User: The target is a Knr4/Smi1-like domain-containing protein from Phytohabitans flavus: MSVLRPLWTEVTDWLSANAPGTLDDLRLPAGPARLREAEEEIGFSMPAELAEWWQLHDGTDTEASSLLPGYYMHGVSEMLNDWRIWRDVGLEVYLDQVQPEDSPEAGGPAYAFRPDFLPIGGDGAGNNIFVDCRPGARHACLMDYDHEAGALQPPLYASLADLLTQVSHAFRTGEPVRHRTPVVSEGRLSWDFA

The starting nanobody is: QVQLQESGGGLVQAGGSLRLSCAASGTTFRLIDTGWYRQAPGKERELVAGIFFFALTVYADSVKSRFTISRDNAKNTVYLQMNSLKPEDTAVYYCAAIVSDRSPKLYWGQGTQVTVSS

Co-folded model of the target and the binder:
């Protein structure tokens, strides 16, 4: 059974009733062939939950709608774009400087962007929310990559399922997710500081 | 859409100096990372100097202490001051910038020739 599907249904039911413009802004799901192409380029299989995420939607074309508090929503194409750029920057930074050792495990410190970070959103300032594909107990947690400081501690969410659980809770209660509350303007969901 | 326009290249004697400028223009954009790269005939393009983030500077070993990268954010312009030039610095120099709007995008200038004669 899909881990994300029941949570997704809760989210899309709320969007249909409260922010139908955001529901319309979601791109159609990525197909299996597209996901295989992405995996061939990144050089490993993405976590099953992330593959499921993009089989529910392929991000948005607009910055006016987001399910990610504080971030624009990426599809597969934006993930690959950001991944290529930041991977190359990370390699250049590492070539020229002495660096602390990155954690071998997901959820731990990292200074330069790593090829096992899969960006699922961006903030327009060079920062990403990403799925951390390093091994360990926190494999596939969601992390904040700050362009100046690296992978920020602690993880933002334990998983995509945790993200959707918190988003759905905020829809029901108005309580903040990471200091942001859901706001609907002209049929579109955004997130304002509480 | 962002355009990068280099200037300041040319012919100079060994031991001389040049200052390269790269002006960024276009509609709404934010410069994240900026840098100068060079490519000599028959060689791969290499990073010469970069400003990563807003202030972290990185230099190729071959140019340390001789070259200085700087940025004027008010003018959206990146500079490369090149002192004590050597014939081996002869190359086409390219400005590059990562610009973020919704997602980062890498832009390149057209390149400017620097030739250092003995």
């Amino acid at each position: 059974m899909s881990v994300l599907r029941p949570l997704w249904t809760e989210v899309t039911d709320w969007l249909s009733a409260n922010a139908p413009g955001t529901l319309d802004d979601l791109r159609l799901p990525a197909g299996p062939a597209r996901l295989r192409e992405a995996e061939e380029e990144i050089g490993f299989s993405m976590p099953a939950e992330l593959a499921e995420w993009w089989q529910l939607h392929d991000g948005t074309d607009t910055e006016a709608s987001s399910l990610l508090p504080g971030y624009y929503m990426h599809g597969v194409s934006e993930m690959l774009n950001d991944w290529r750029i930041w991977r190359d920057v990370g390699l250049e930074v590492y070539l020229d400087q002495v660096q602390p050792e990155d954690s071998p495990e997901a959820g731990g410190p990292a200074y330069a962007f790593r090829p096992d970070f899969l960006p699922i959103g961006g903030d327009g300032a060079g920062n990403n929310i990403f799925v951390d594909c390093r091994p360990g107990a926190r494999h596939a947690c969601l992390m904040d990559y700050d362009h100046e400081a690296g992978a920020l501690q602690p993880p933002l969410y334990a998983s995509l399922a945790d993200l959707l659980t918190q988003v759905s809770h905020a829809f029901r209660t108005g309580e903040p997710v990471r200091h942001r509350t859901p706001v609907v303007s002209e049929g579109r969901l955004s997130w304002d500081f509480a | 859409q962002v355009q990068l326009q280099e200037s300041g290249g040319g012919l100079v004697q060994a031991g001389g100096s040049l200052r390269l400028s790269c002006a960024a223009s276009g509609t709404t954009f934010r410069l994240i990372d900026t840098g100068w790269y060079r490519q000599a005939p028959g060689k791969e393009r290499e990073l010469v100097a970069g400003i990563f983030f807003f202030a972290l500077t990185v230099y190729a070993d071959s140019v340390k202490s001789r070259f200085t990268i700087s940025r004027d954010n008010a003018k959206n312009t990146v500079y490369l001051q090149m002192n004590s030039l050597k014939p081996e610095d002869t190359a086409v120099y390219y400005c590059a910038a990562i610009v973020s709007d919704r997602s980062p995008k890498l832009y390149w200038g057209q390149g400017t020739q620097v030739t250092v004669s003995s």

Where does it sit?

Expert: Against the target's helical stretch from E78 to Q97 and the loops around T60, Y72, G124 and H147. Numbering is sequential along each chain, not an antibody scheme. All structures and binding effects here are predictions from modelled interfaces, not measurements.

User: What does the first round do, with F52Q, F53I, Y59N and P104R?

Expert: In CDR2, F52 lies on target V89, E92 and V93, F53 meets H147, and Y59's backbone hydrogen-bonds to D96. CDR3's P104 rests on target D82, I85 and W86, its backbone bonding to N81. Predicted affinity is much lower. No reliable pose emerges, and no single mutation can be blamed.

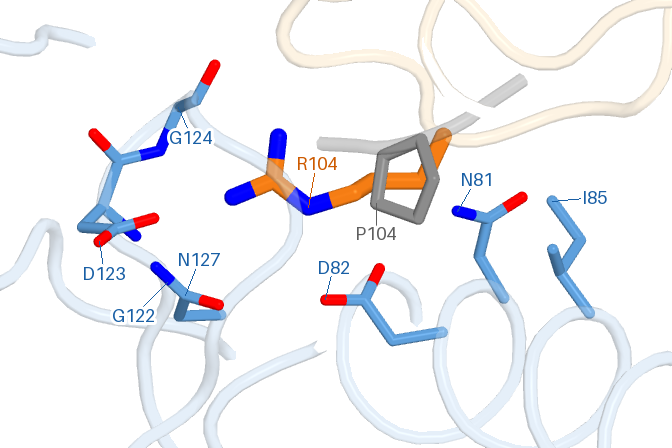
P104R near target N81, D82 and I85, overlaid on the earlier pose, with the old side chain gray, the new orange and the target blue. The close-ups each come from a single predicted structure, whose polar contacts are dashed; the description keeps to bonds found in a majority of the models.

User: How about L56N with R102M?

Expert: L56 touches target Q97, while R102 hydrogen-bonds to T60, D61 and M73 and leans on Y72. This is a far poorer predicted binder, without a dependable pose. Methionine cannot reproduce arginine's hydrogen bonds, which may contribute.

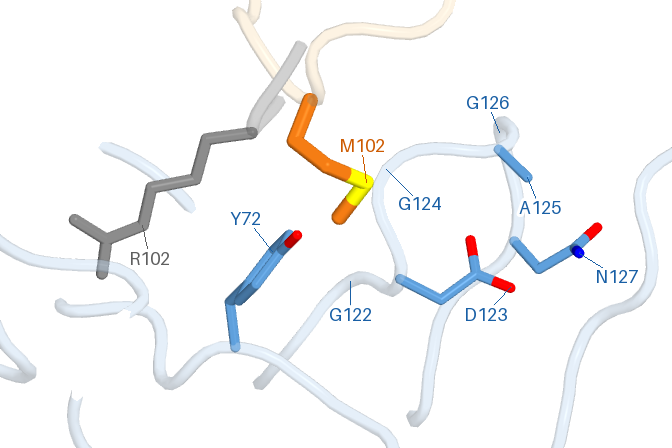
R102M near target Y72 and G124, overlaid on the earlier pose.

User: And F52I, D101Q, P104H and K105M?

Expert: F52 and P104 lie against the target's helical stretch, D101 faces the like charge of its E63, and K105 grazes its I85. Predicted affinity falls sharply. The placement is too uncertain to show why.

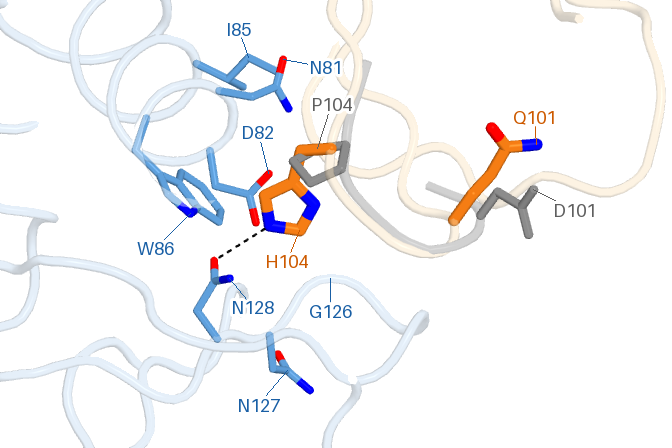
P104H and D101Q with target D82, I85 and W86.

User: What about P104L alone?

Expert: It replaces the ring resting on target D82, I85 and W86. Predicted affinity is much lower, with no trustworthy pose. Losing proline's rigidity may unsettle this version of CDR3.

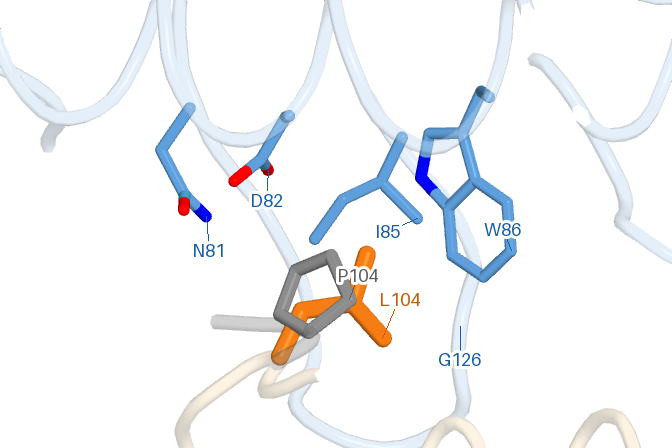
P104L near target I85 and W86, overlaid on the earlier pose.

User: Suppose P104L comes with S100A, S103T and K105S?

Expert: Beside the proline, S100 hydrogen-bonds to target G124's backbone and S103 to D82, while K105 brushes I85. This is a better predicted binder and becomes the best design so far. A100 meets target A125, T103 meets E78, and L104 keeps proline's packing while its backbone bonds to both N81 and D82. R102 gains a salt bridge to target E78, though D33 loses its bond to H147. Leucine apparently needs at least one of the neighbouring mutations.

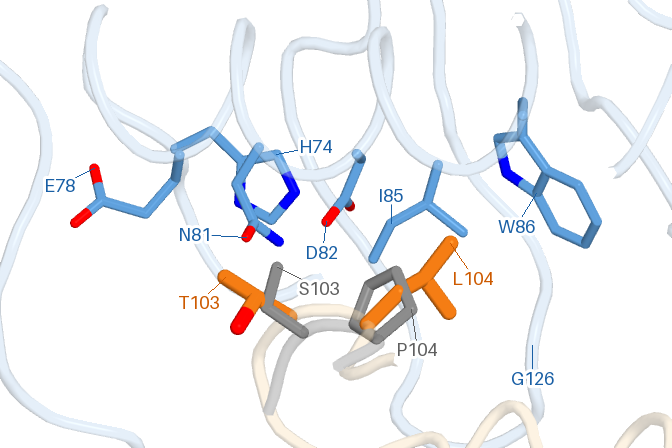
P104L and S103T with target E78, D82 and W86.

User: From there, what does L104A do?

Expert: It trims the leucine covering target D82, I85 and W86. Predicted affinity drops steeply. No convincing pose remains, suggesting that a methyl group covers too little of this largely hydrophobic patch.

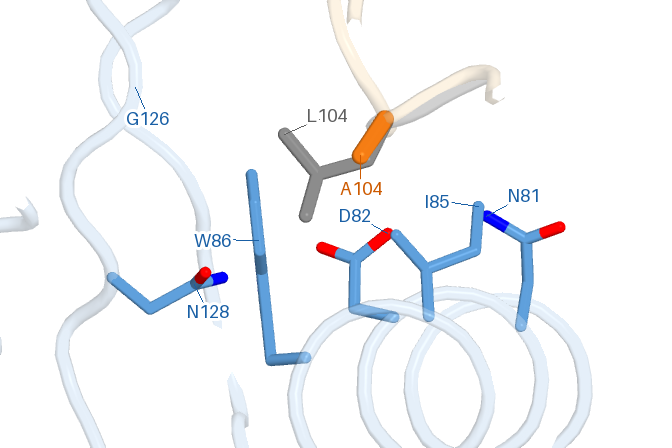
L104A with target D82, I85 and W86.

User: And F54G with I98V?

Expert: F54 in CDR2 now has no consistent contact, and I98 in CDR3 touches target I85 and V89. Predicted affinity is higher, so both mutations join the best design so far. V98 retains target I85, G54 grazes E148, and F53 gains A112. Shedding an idle ring may help CDR2 settle, but neither mutation is tested alone.

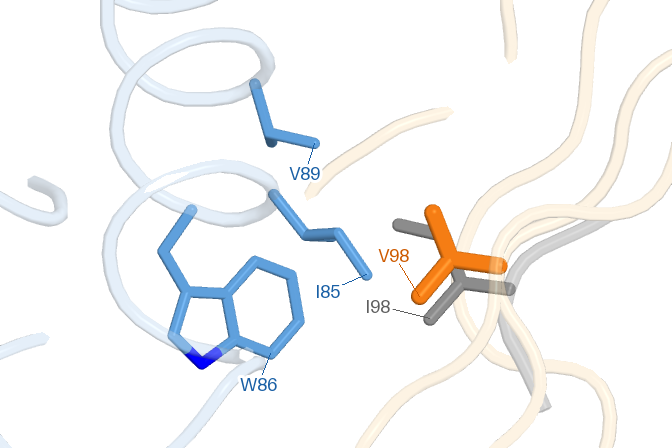
I98V with target I85, W86 and V89.

User: What happens with D33E, F52I, D101Y and T103S?

Expert: D33 in CDR1 skims target W86 and V89, F52 covers V89, E92 and V93, D101 is near E63, and T103 touches E78. The variant is a poorer predicted binder. The pose moves, bringing E33 onto target W86 and L91, and I52 onto L95. A charge against hydrophobic residues could be costly, though four mutations blur the cause.

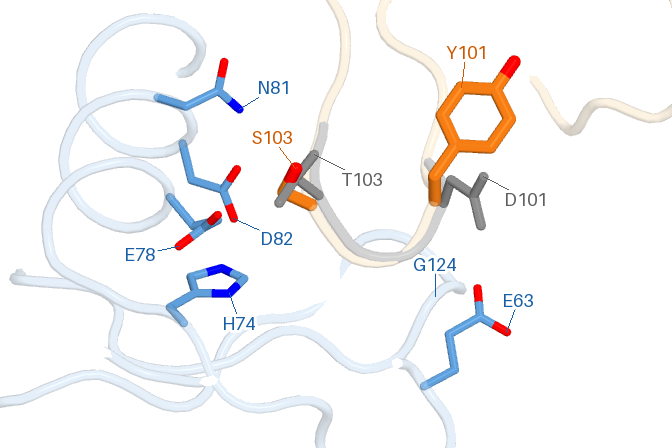
T103S and D101Y with target E63, E78 and G124.

User: How do R30E, L56I, A100G and L106F fare?

Expert: R30 and A100 both contact target A125, L56 lightly touches V93 and Y111, and L106 brushes I85. Predicted affinity is lower. I56 sits more firmly on target V93 and Y111, but neither E30 nor G100 holds A125, which may outweigh that gain.

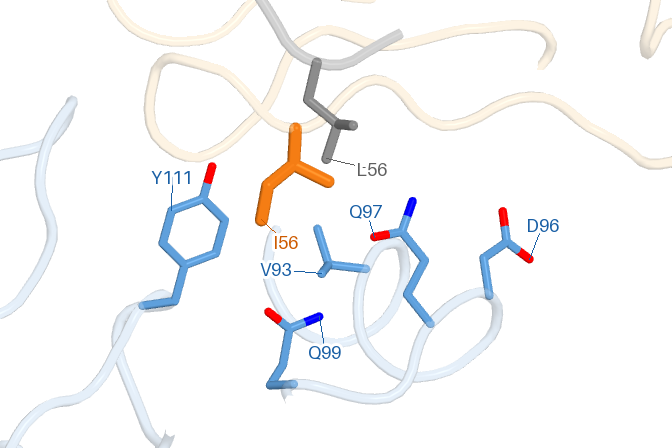
L56I with target V93 and Y111.

User: What about F53Y, L56Q, D101Q and R102Y?

Expert: F53 lies on target Y111, A112 and E148, L56 grazes V93 and Y111, and D101 neighbours E63. R102 bonds to target T60, M73 and E78. Predicted affinity is far lower, and the pose is unresolved. Losing arginine's polar network is a plausible cause, though not an isolated one.

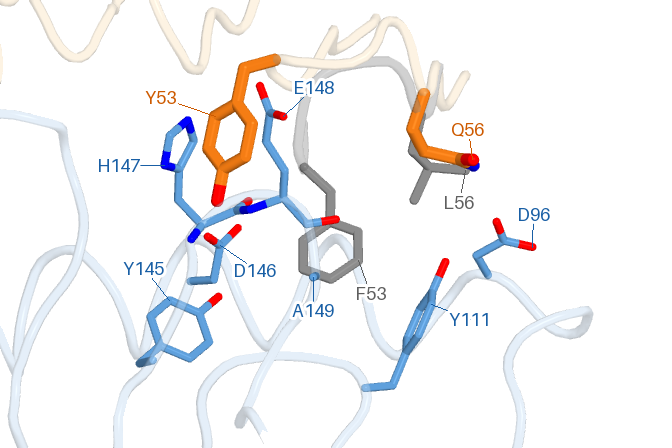
F53Y and L56Q near target Y111 and E148, overlaid on the earlier pose.

User: And I32L with F52Y?

Expert: I32 rests on target G126 and H147, and F52 on V89, E92 and V93. They yield a poorer predicted binder. L32 keeps both partners, but Y52 loses target E92 and F53 loses A112, perhaps because the added hydroxyl nudges CDR2.

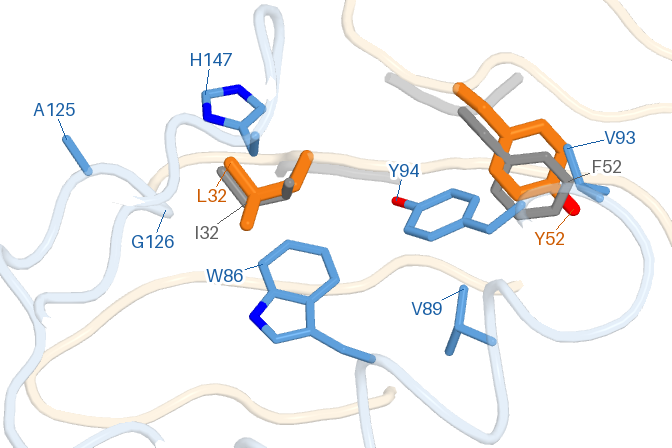
I32L and F52Y with target V89, V93 and H147.

User: What comes of F53G and L56T?

Expert: F53 spans target Y111, A112 and E148, while L56 just reaches V93 and Y111. Predicted affinity goes down. T56 hydrogen-bonds to target Y111, but G53 only skims H147 and E148, and F52 loses V93. One new bond probably cannot repay the lost aromatic packing.

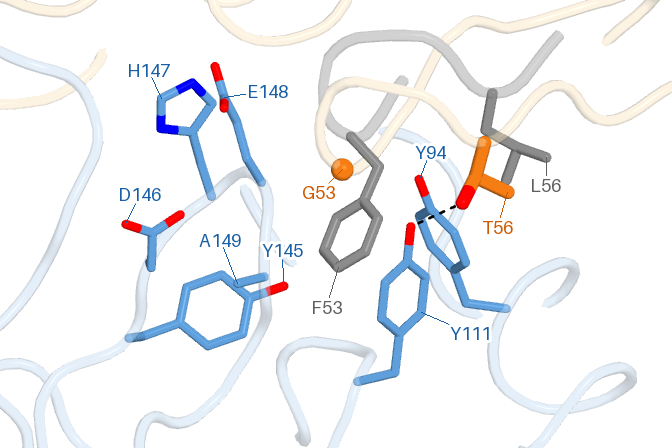
F53G and L56T with target Y111, H147 and E148.

User: How about L56A with L104P?

Expert: L56 makes only those light contacts, whereas L104 covers target D82, I85 and W86 and bonds to N81 and D82. The result is a much poorer predicted binder. The nanobody shifts, A56 meets target Y94, and P104 lacks both backbone bonds and the I85 contact. Proline's missing backbone NH may be partly responsible.

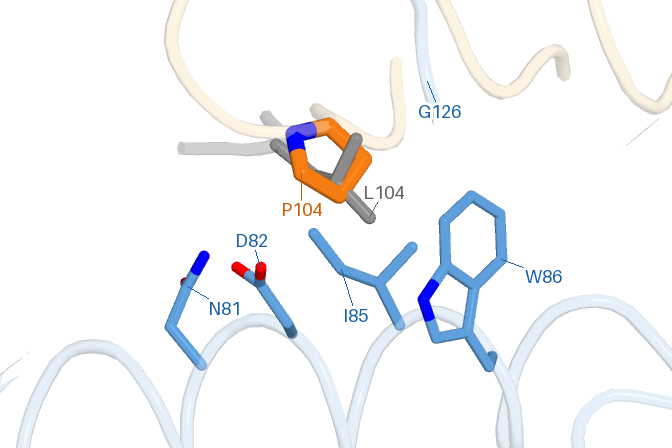
L104P with target N81, D82 and I85.

User: What does D33L do?

Expert: D33 makes only glancing contact with target W86 and V89. Predicted affinity is higher, making this the best design so far. L33 settles on target V89 and the pose shifts: framework Y37 bonds to V89's backbone, L47 meets V93, and F52 moves to H147, while F53 leaves Y111 and A112. Leucine probably suits this nonpolar surface better than a carboxylate, which is costly to bury.

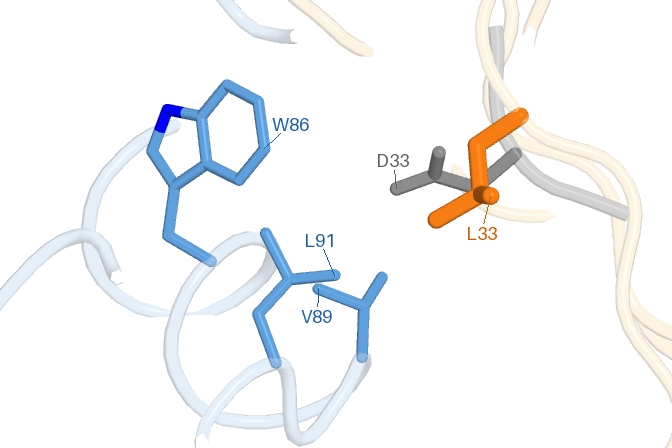
D33L with target W86, V89 and L91.

User: And L104P alone on that design?

Expert: L104 still covers target D82, I85 and W86, bonding to N81 and D82. Predicted affinity is much lower. P104 keeps the packing but loses the bond to target D82, and R102 loses its E78 salt bridge. Proline cannot donate a backbone hydrogen bond and probably reshapes this version of the loop.

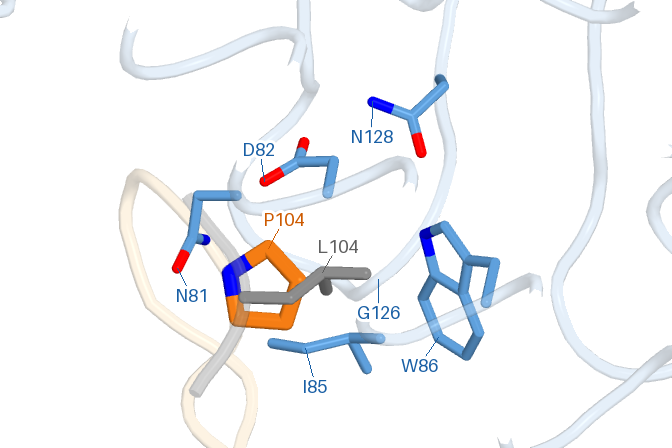
L104P with target N81, D82 and W86.

User: What about F53Y, G54L, Y59H and L104W?

Expert: F53 now grazes target H147 and E148, the backbones of G54 and Y59 bond to E148 and Q97 respectively, and L104 sits on I85 and W86. This is a far poorer predicted binder. W104 also reaches target G126 and L54 presses on E148, but H59 detaches and L33 loses V89. The extra bulk may disturb the fit elsewhere.

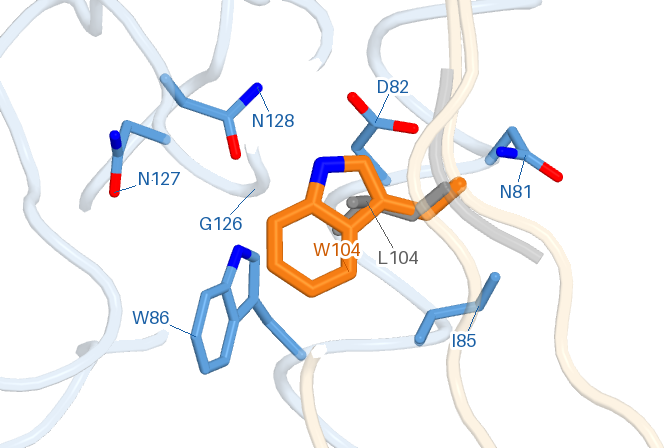
L104W with target I85, W86 and G126.

User: How does I32L do with L56I?

Expert: I32 contacts target G126 and H147, and L56 brushes Y94 and E148. Predicted affinity is lower. L32 keeps its partners, I56 has no lasting contact, F52 loses target H147, and framework K64 loses Q97. The contacts do not clearly explain why these similar side chains differ.

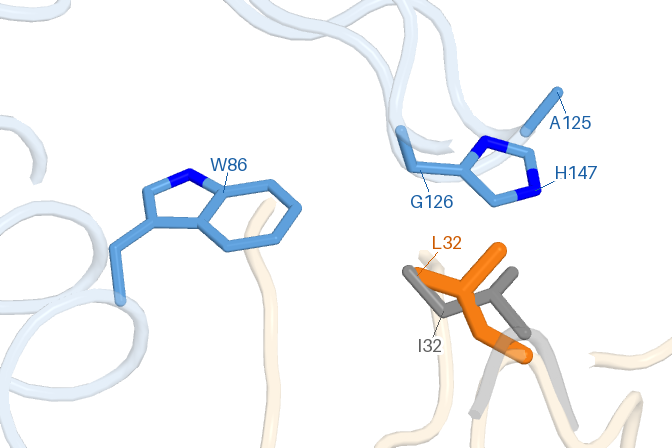
I32L with target G126 and H147.

User: And L33S, L56A, Y59N and L104F?

Expert: L33 rests on target V89, L56 skims Y94 and E148, Y59 bonds to Q97, and L104 covers I85 and W86. Predicted affinity falls a long way. F104 extends to target G126 and N128, but S33, A56 and N59 make no stable contact, and F52 and G54 both lose E148. Those scattered losses likely outweigh the ring's reach.

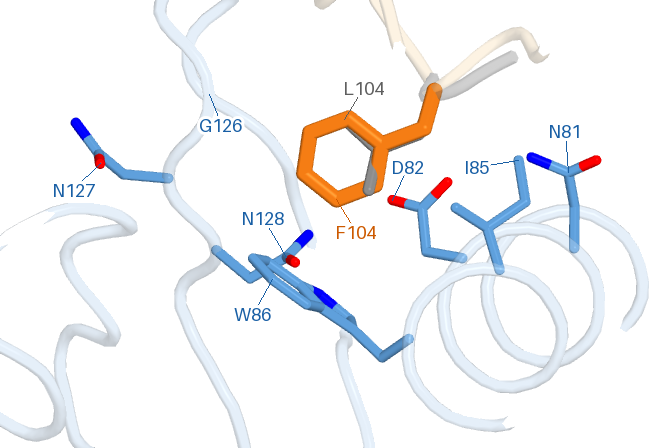
L104F with target W86, G126 and N128.

User: Which design is best overall?

Expert: The one carrying D33L, F54G, I98V, S100A, S103T, P104L and K105S, a far better predicted binder than the start, with a confidently modelled interface: QVQLQESGGGLVQAGGSLRLSCAASGTTFRLILTGWYRQAPGKERELVAGIFFGALTVYADSVKSRFTISRDNAKNTVYLQMNSLKPEDTAVYYCAAVVADRTLSLYWGQGTQVTVSS

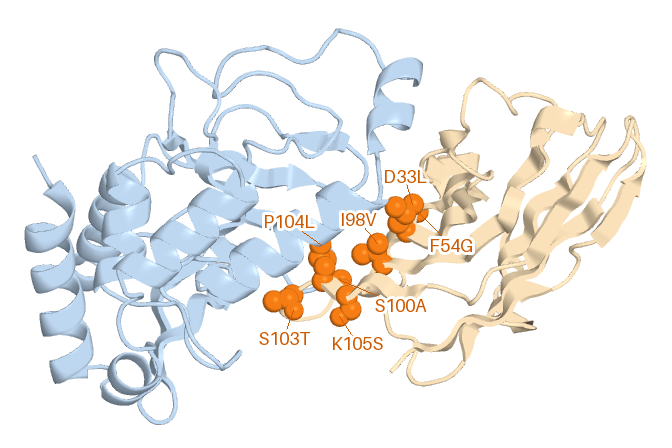
The final complex, with the target pale blue, the nanobody pale orange and side chains differing from the start as orange spheres.

User: So what does this target want from a binder?

Expert: The predictions favor moderately sized hydrophobic side chains against target I85, W86 and V89. Leucine at nanobody position 33 beats aspartate. Leucine at 104 covers the helix and bonds through its backbone to target N81 and D82, but is favored only alongside the accompanying CDR3 mutations, A100, T103 and S105.

They also favor keeping R102, which links target T60, Y72 and E78, and I32 and F52 against target H147. The backbones of G54 and Y59 hold target E148 and Q97, while framework Y37, L47 and V58 meet target V89, V93 and Y94. Support for these choices comes from contacts and combined mutations, so it is less direct.

In the remodelled CDR3, the predictions argue against alanine or proline at 104. Aromatic rings there, and replacements for R102, appear only in much poorer predicted binders, though always with other mutations. Extra contacts at one position are not expected to help when the surrounding fit suffers.